Our starting design was a 93-residue minibinder that lay along an exposed strand of its target, the Large polyvalent protein associated domain-containing protein from Micrococcales.

The target sequence, possibly one domain of that protein: MEPFEFTVDGEIFRVSERIQHDGRMSYDFAWLNGPADGSYGYTLGCSPLGARMTREELVESGRGFASSFYEPGGIGEEDFPEHVAKRAR

The starting binder: SKIEQPFNYSPDLDILLEFDERGTLESVTAKTPSGIHRKRVEFDPERNRWVIYRGPDSDEVVGVVTPLSNGTHLLRLRDPDTGEFVNIVFELV

This is the structural model for those sequences.
């Protein structure tokens, strides 16, 4: 699938496909309005071999990641407290 | 038998996670241009996550594996060569 952007709960991601050399699909999520001046993001690895995700599933991955990032006690409070404080405003 | 979760993250970083049949993380290995970096892991029940130490005899924390609320896992691991963290979300099958 072509790279695409989406917005979920105010968070903007660009997602692209990348096939690892063992044939497994992965999806690179660039978090465009995330911490570290938009350089923070994640890679979603698919298993098993041949697995692919729909656009809807990729959007839900972004939603789940952002939710886990911002939740109390989540990744954001631990690693990016200034970013979390800024977005809470 | 063990469950292997490889990540060919970049040309300069390959990561292998190994889980037992019960889903417990047993090892993390990073392969970089400088070599093969075998890491010790330990479960932290207070934070409900695995802690990754720099080496078999090290207490230096270099990463974590966190179960997320959506049923996936997040690996955060410091690249031994660059010092930068990588974030990889995955689901065990």
């Amino acid at each position: 699938m072509e790279p695409f952007e989406f917005t979920v709960d105010g968070e903007i991601f660009r997602v692209s496909e990348r096939i690892q050399h063992d044939g497994r699909m992965s999806y690179d999520f660039a978090w465009l309005n995330g911490p570290a001046d938009g350089s923070y993001g994640y890679t979603l690895g698919c298993s098993p071999l041949g697995a692919r995700m729909t656009r809807e599933e990729l959007v839900e991955s972004g939603r789940g990641f952002a939710s886990s990032f911002y939740e109390p006690g989540g990744i954001g409070e631990e690693d990016f407290p200034e970013h979390v404080a800024k977005r809470a405003r | 038998s063990k469950i292997e979760q490889p990540f060919n993250y970049s040309p300069d970083l390959d990561i292998l996670l190994e889980f037992d049949e019960r889903g417990t993380l047993e090892s993390v290995t990073a392969k970089t241009p400088s070599g093969i970096h075998r890491k010790r892991v330990e479960f932290d029940p207070e934070r409900n996550r695995w802690v990754i130490y720099r080496g078999p005899d090290s207490d230096e924390v270099v990463g974590v594996v966190t179960p997320l609320s959506n049923g996936t896992h997040l690996l955060r691991l410091r690249d031994p060569d660059t010092g930068e963290f990588v974030n990889i979300v995955f689901e065990l099958v």

Every structure and binding outcome here was computed from a model of the interface, and none was measured.

The binder's eighth strand paired with the target's backbone at T43 and G45, setting binder N87 and V89 against a hydrophobic patch of target Y40, Y42, L44 and F65. On the binder's first strand, N8 and Y9 made backbone hydrogen bonds to target Q20 and R18. Binder L68, S69, L74 and R76 met the target's helices, where R76 formed a salt bridge with D79.

## P6Y

We begin on the binder's first strand, where P6, which only brushed target Q20 and R24, became tyrosine. Predicted binding was about the same, and the starting design remained the incumbent, our running best. The tyrosine also grazed target D22, but apparently buried too little of its ring to matter.

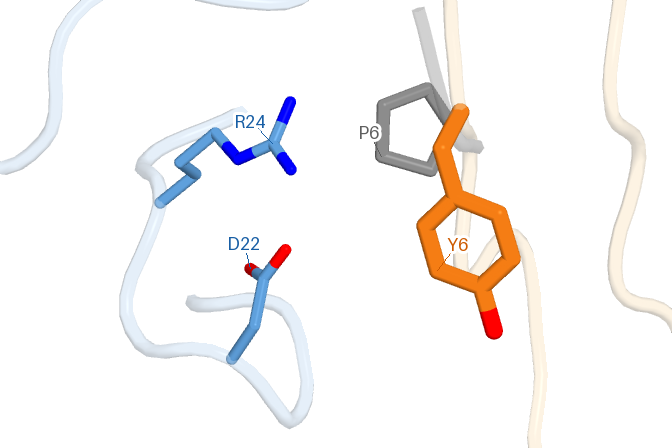
P6Y, with the old side chain in gray, the new one in orange, and target D22 and R24 in blue. Each close-up shows one of several predicted models, with close polar atoms joined by dashes; the text follows the consensus of the predictions, so the two can differ.

## S69N

Binder S69, a loop residue hydrogen-bonded to target S68, was exchanged for asparagine. This was expected neither to help nor to hurt, and it was not kept. Asparagine held that bond and added one to target E71, perhaps gaining little over bonding with water.

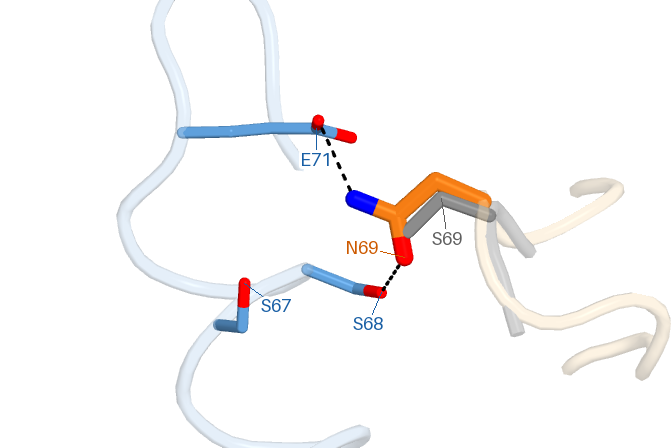
S69N beside target S67, S68 and E71.

## E91R

E91R reversed the charge of a binder loop residue that had no lasting contact with the target. The variant was predicted to bind more tightly and became the incumbent. Arginine found no steady partner either, so contacts did not explain the gain. Longer-range attraction to a target that was acidic overall was one possibility.

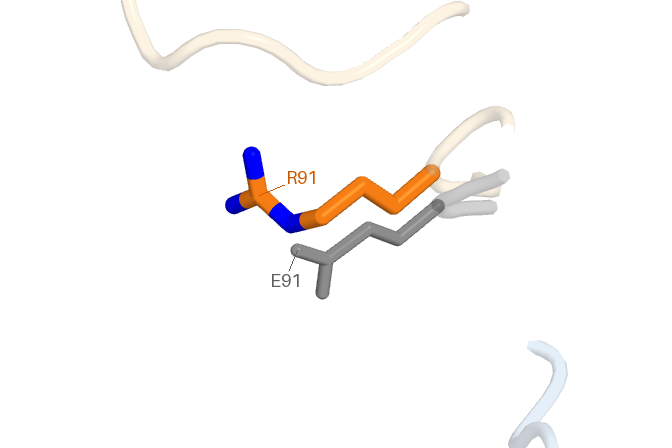
E91R, with no target residue near enough to be drawn.

## Y9D, P11F and L68F

Binder Y9 had bonded through its backbone to target R18 and rested on T43. P11, in a loop, had no regular partner, and L68, on the sixth strand, leaned on target S68 and I75. Together, Y9D, P11F and L68F were expected to reduce affinity greatly, and they were dropped. The binder could no longer be placed reliably on the target, and no single change could be blamed.

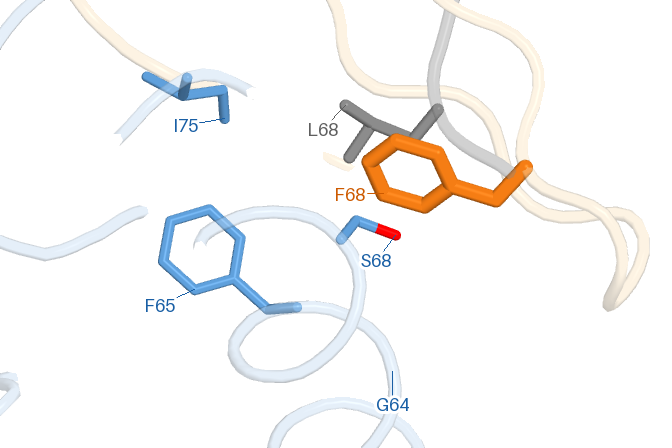
L68F among target G64, F65, S68 and I75.

## P11Y

What about changing that loop proline alone, this time to tyrosine? The result was a poorer predicted binder, and proline stayed. Y11 never settled against the target, and although binder N70 gained contact with target G64, binder Y9 lost its bond to R18. Proline's rigidity may have helped position the neighboring strand.

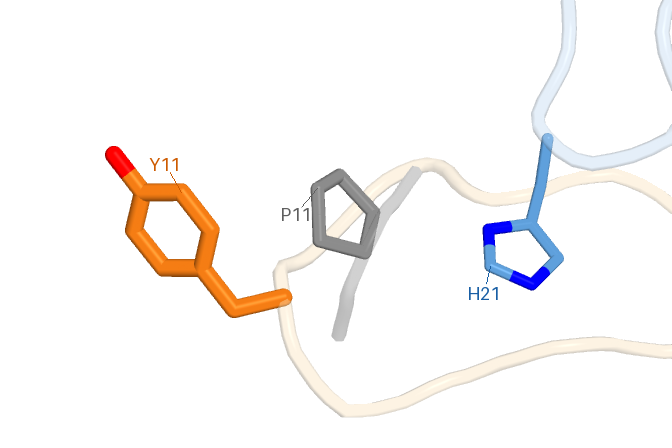
P11Y near target H21.

## N87H

On the eighth strand, histidine replaced binder N87, which touched target Y42 and hydrogen-bonded to the backbones of G41 and T43. The variant was predicted to bind far more weakly and was set aside. Histidine kept the Y42 and T43 contacts and bonded to Y40, but lost G41. Binder Y9 also let go of R18 and T43, and binder R47 no longer lay against E78. The ring probably could not match the smaller amide's geometry.

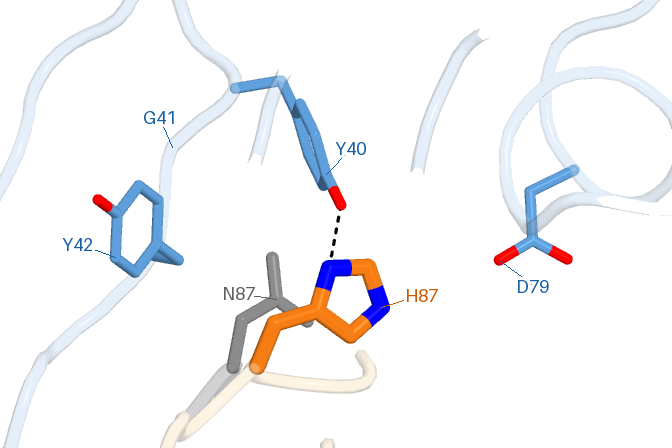
N87H with target Y40, G41, Y42 and D79.

## L68H

Histidine next took the place of binder L68, the leucine against target S68 and I75. This change was expected to hurt, so the incumbent stood. H68 touched only S68, and binder S69 lost its bond to that serine. The rigid ring may have fitted poorly, though these losses alone did not establish the cause.

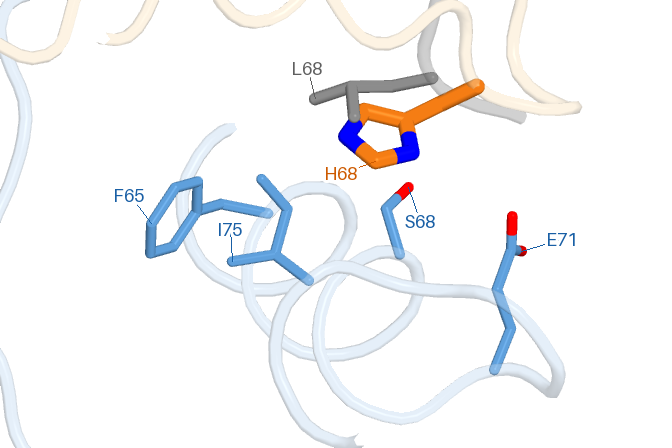
L68H with target F65, S68, E71 and I75.

## S10D, R47V and V89I

Binder S10 had skimmed target H21, while R47 reached from a loop to form a salt bridge with E78. V89 sat against target Y42, L44 and F65 and paired with T43 and G45. Combining S10D, R47V and V89I gave a much poorer predicted binder, which was discarded. D10 gained a backbone bond to H21, but V47 lost the salt bridge and I89 the pairing with G45. Either loss could have contributed.

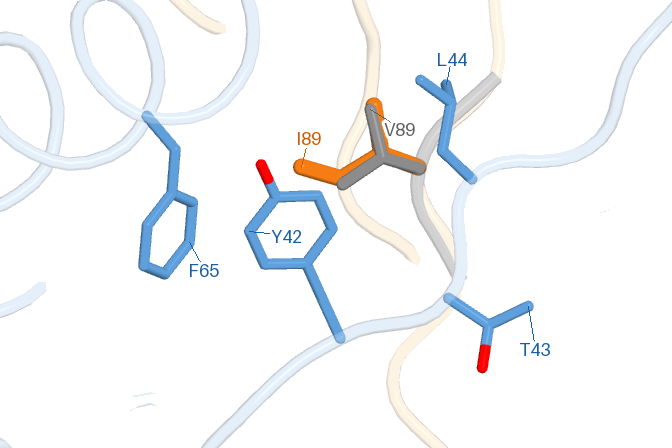
V89I against target Y42, T43, L44 and F65.

## L68R, N87V and V93Q

Recall that binder L68 touched target S68 and I75, and N87 engaged G41, Y42 and T43. The binder's terminal V93 only grazed target S47. With L68R, N87V and V93Q, the design was predicted to bind far more tightly, and all three joined E91R in the incumbent.

R68 hydrogen-bonded to target S68, V87 lost the G41 bond but nestled among Y40, Y42 and F65, and Q93 settled onto S47. The whole binder shifted, giving up S69's bonds while its P6, F7 and N8 gained contacts with target R24, G45 and R18, respectively. That closer seating of the first strand may have driven the gain, but no individual change could take credit.

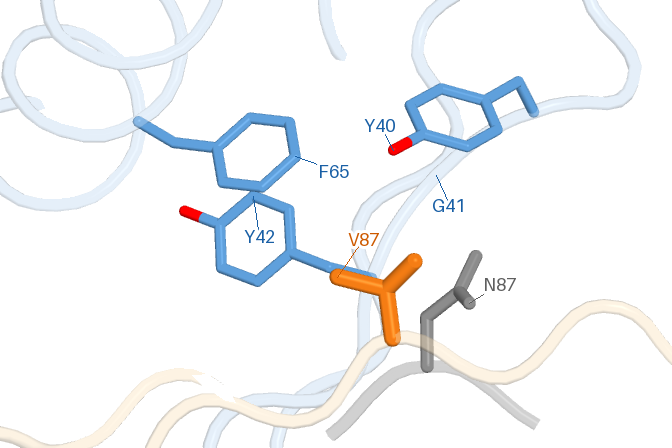
N87V among target Y40, G41, Y42 and F65.

## R76Y

On the seventh strand, binder R76 lay against target I75 and D79 and formed salt bridges with E78 and D79. Making it tyrosine was expected to hurt badly, and arginine stayed. Y76 kept the packing and hydrogen-bonded to D79, but the bridges vanished. Binder R49 also lost its bridge to E78, and L74 its contact with I75. This acidic patch seemed to need a positive charge.

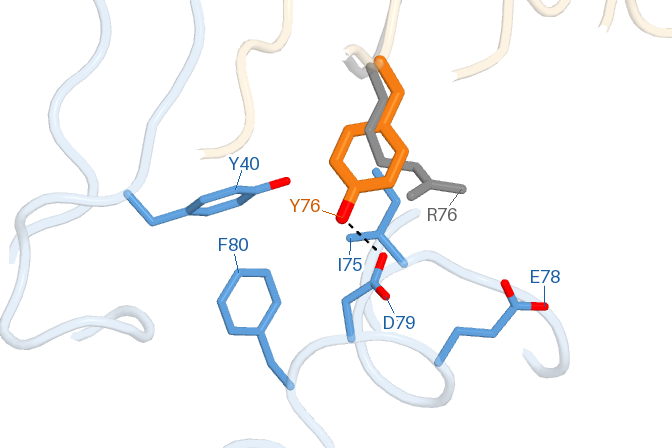
R76Y with target Y40, I75, E78, D79 and F80.

## R47V

R47V now came alone, replacing the binder loop arginine that bridged to target E78. The variant was predicted to bind more weakly and was not kept. Short, uncharged valine made no lasting contact, which pointed to the missing salt bridge as the likely cost.

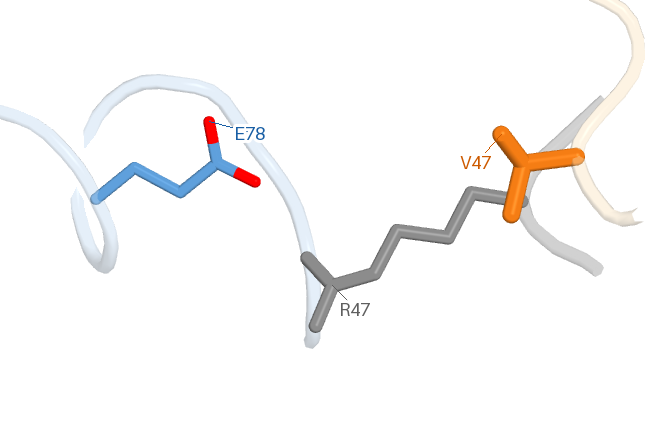
R47V near target E78.

## F7Y, N8L and V87I

Binder F7 had rested on target G45, N8 had bonded to R18 and Q20 while touching H21, and V87 had occupied the aromatic patch. F7Y, N8L and V87I together were expected to reduce affinity sharply, leaving the incumbent in place. Y7 moved onto R18 and Q20, L8 disengaged, and I87 kept valine's contacts. Disruption of the first strand was a plausible cause, though no change was isolated.

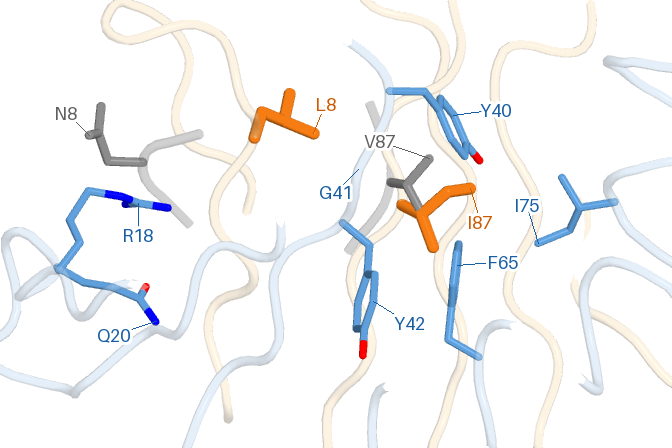
V87I and N8L with target R18, Q20, Y40, Y42 and F65.

## N8Q

N8Q lengthened the binder's amide side chain beside target R18, Q20 and H21. Predicted affinity was essentially unchanged, so asparagine remained. Glutamine preserved the backbone bonds and traded a side-chain bond to R18 for one to H21, apparently an even exchange.

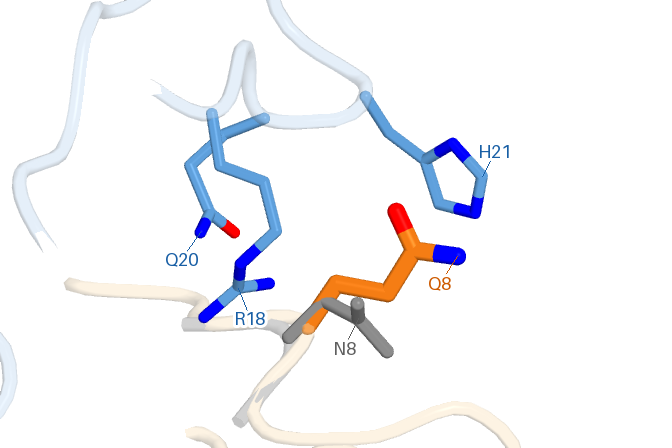
N8Q beside target R18, Q20 and H21.

## R49K, V87W and F90W

Binder R49, on the fifth strand, had bridged to target E78. V87 had touched Y40, Y42 and F65, and F90 had scarcely reached G45. The variant carrying R49K, V87W and F90W was a far poorer predicted binder and went no further. No dependable bound arrangement emerged. Tryptophan may have overcrowded the patch at position 87, but the other changes could not be ruled out.

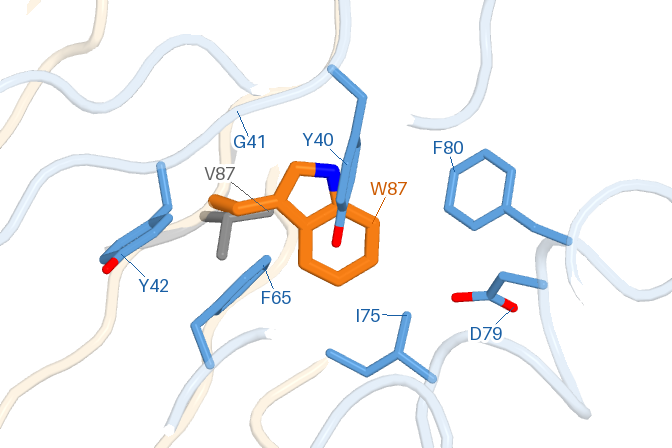
V87W with target Y40, G41, Y42, F65, I75, D79 and F80.

## N8F

Back on the first strand, phenylalanine replaced binder N8, the hydrogen-bonding partner of target R18 and Q20. The change was expected to hurt greatly and was dropped. With the binder's placement uncertain, there were no reliable contacts to read. Since glutamine had been tolerated, this polar site probably suited an amide better than a bulky hydrophobic ring.

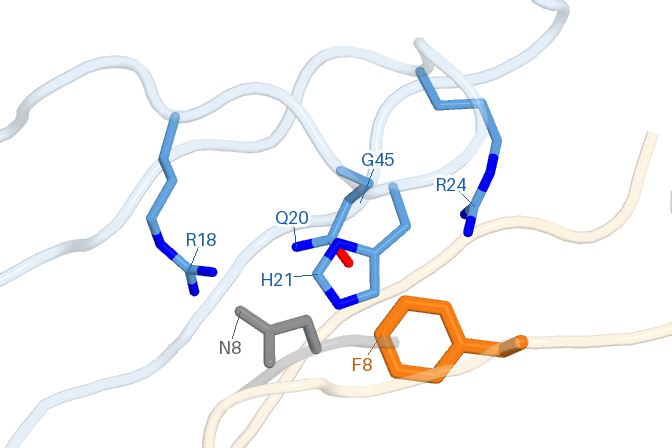
N8F laid onto the earlier design's pose, with target R18, Q20, H21, R24 and G45.

## V87N

V87N returned asparagine to the binder position where valine sat against target Y40, Y42 and F65. This was expected to enhance affinity, and the variant became the incumbent. N87 retained that packing and the T43 pairing while bonding to Y40 and the G41 backbone, although binder R76 eased off D79 and Q93 off S47. The small amide seemed to satisfy polar groups that valine could not. The earlier large gain therefore belonged to L68R, V93Q or both.

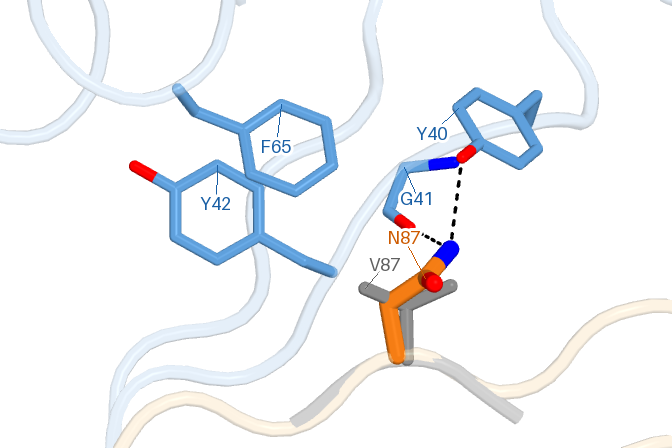
V87N among target Y40, G41, Y42 and F65.

## V89A

Binder V89, which touched target Y42 and L44 and paired with T43 and G45, was trimmed to alanine. The variant was predicted to bind much more weakly, so valine stayed. Alanine kept the same partners, and binder R76 even settled back onto D79, so the contacts offered no clear explanation. A lone methyl group may simply have buried too little hydrophobic surface.

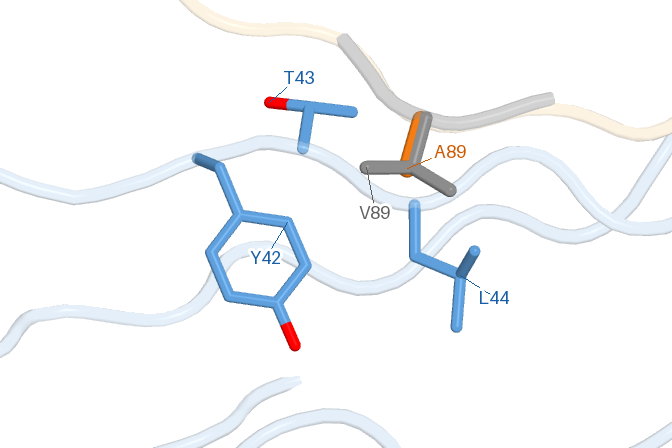
V89A against target Y42, T43 and L44.

## R76D

R76D reversed the charge of the binder arginine that lay on target I75 and bridged to E78 and D79. It was expected to reduce affinity severely and was not adopted. Aspartate still touched I75, but the binder shifted, its R47 and R49 lost their bridges to E78, and L74 left I75. As with tyrosine, losing the positive charge was the likely cause, perhaps compounded here by repulsion.

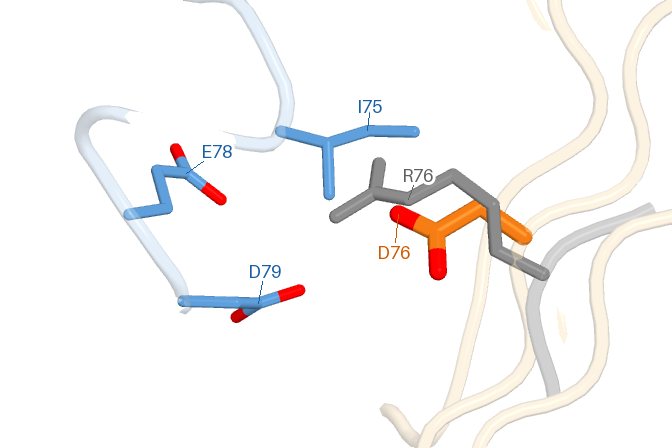
R76D facing target I75, E78 and D79.

## What the target wanted

The best design overall came from the V87N variant. It differed from the start by L68R, E91R and V93Q and was predicted to bind far more tightly, with a confidently modelled interface.

Its sequence: SKIEQPFNYSPDLDILLEFDERGTLESVTAKTPSGIHRKRVEFDPERNRWVIYRGPDSDEVVGVVTPRSNGTHLLRLRDPDTGEFVNIVFRLQ

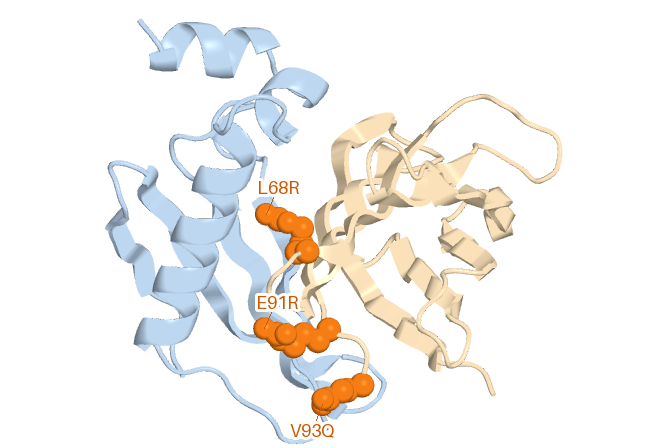
The final complex, with the target in pale blue, the binder in pale orange, and side chains that differ from the start as orange spheres.

At the center, the predictions favored a binder strand paired with target T43 and G45. Binder position 87 did best with asparagine, small enough to fit among the aromatic rings and able to bond to G41, while 89 did best with valine against Y42 and L44. On one flank, they favored a first strand hydrogen-bonded to target R18, Q20 and R24, with an amide at binder position 8 and proline at 11. On the other, they favored arginines at 47 and 76 facing target E78 and D79, alongside binder R49 and the hydrophobic L74 and F85. Arginine was also preferred to glutamate at 91, while arginine at 68 and glutamine at 93 were supported only as a pair.

The predictions argued against histidine at binder position 68 or 87, an aromatic ring at 8 or 11, shrinking 89 to alanine, and taking positive charge away from the side that faced the target's acidic helix.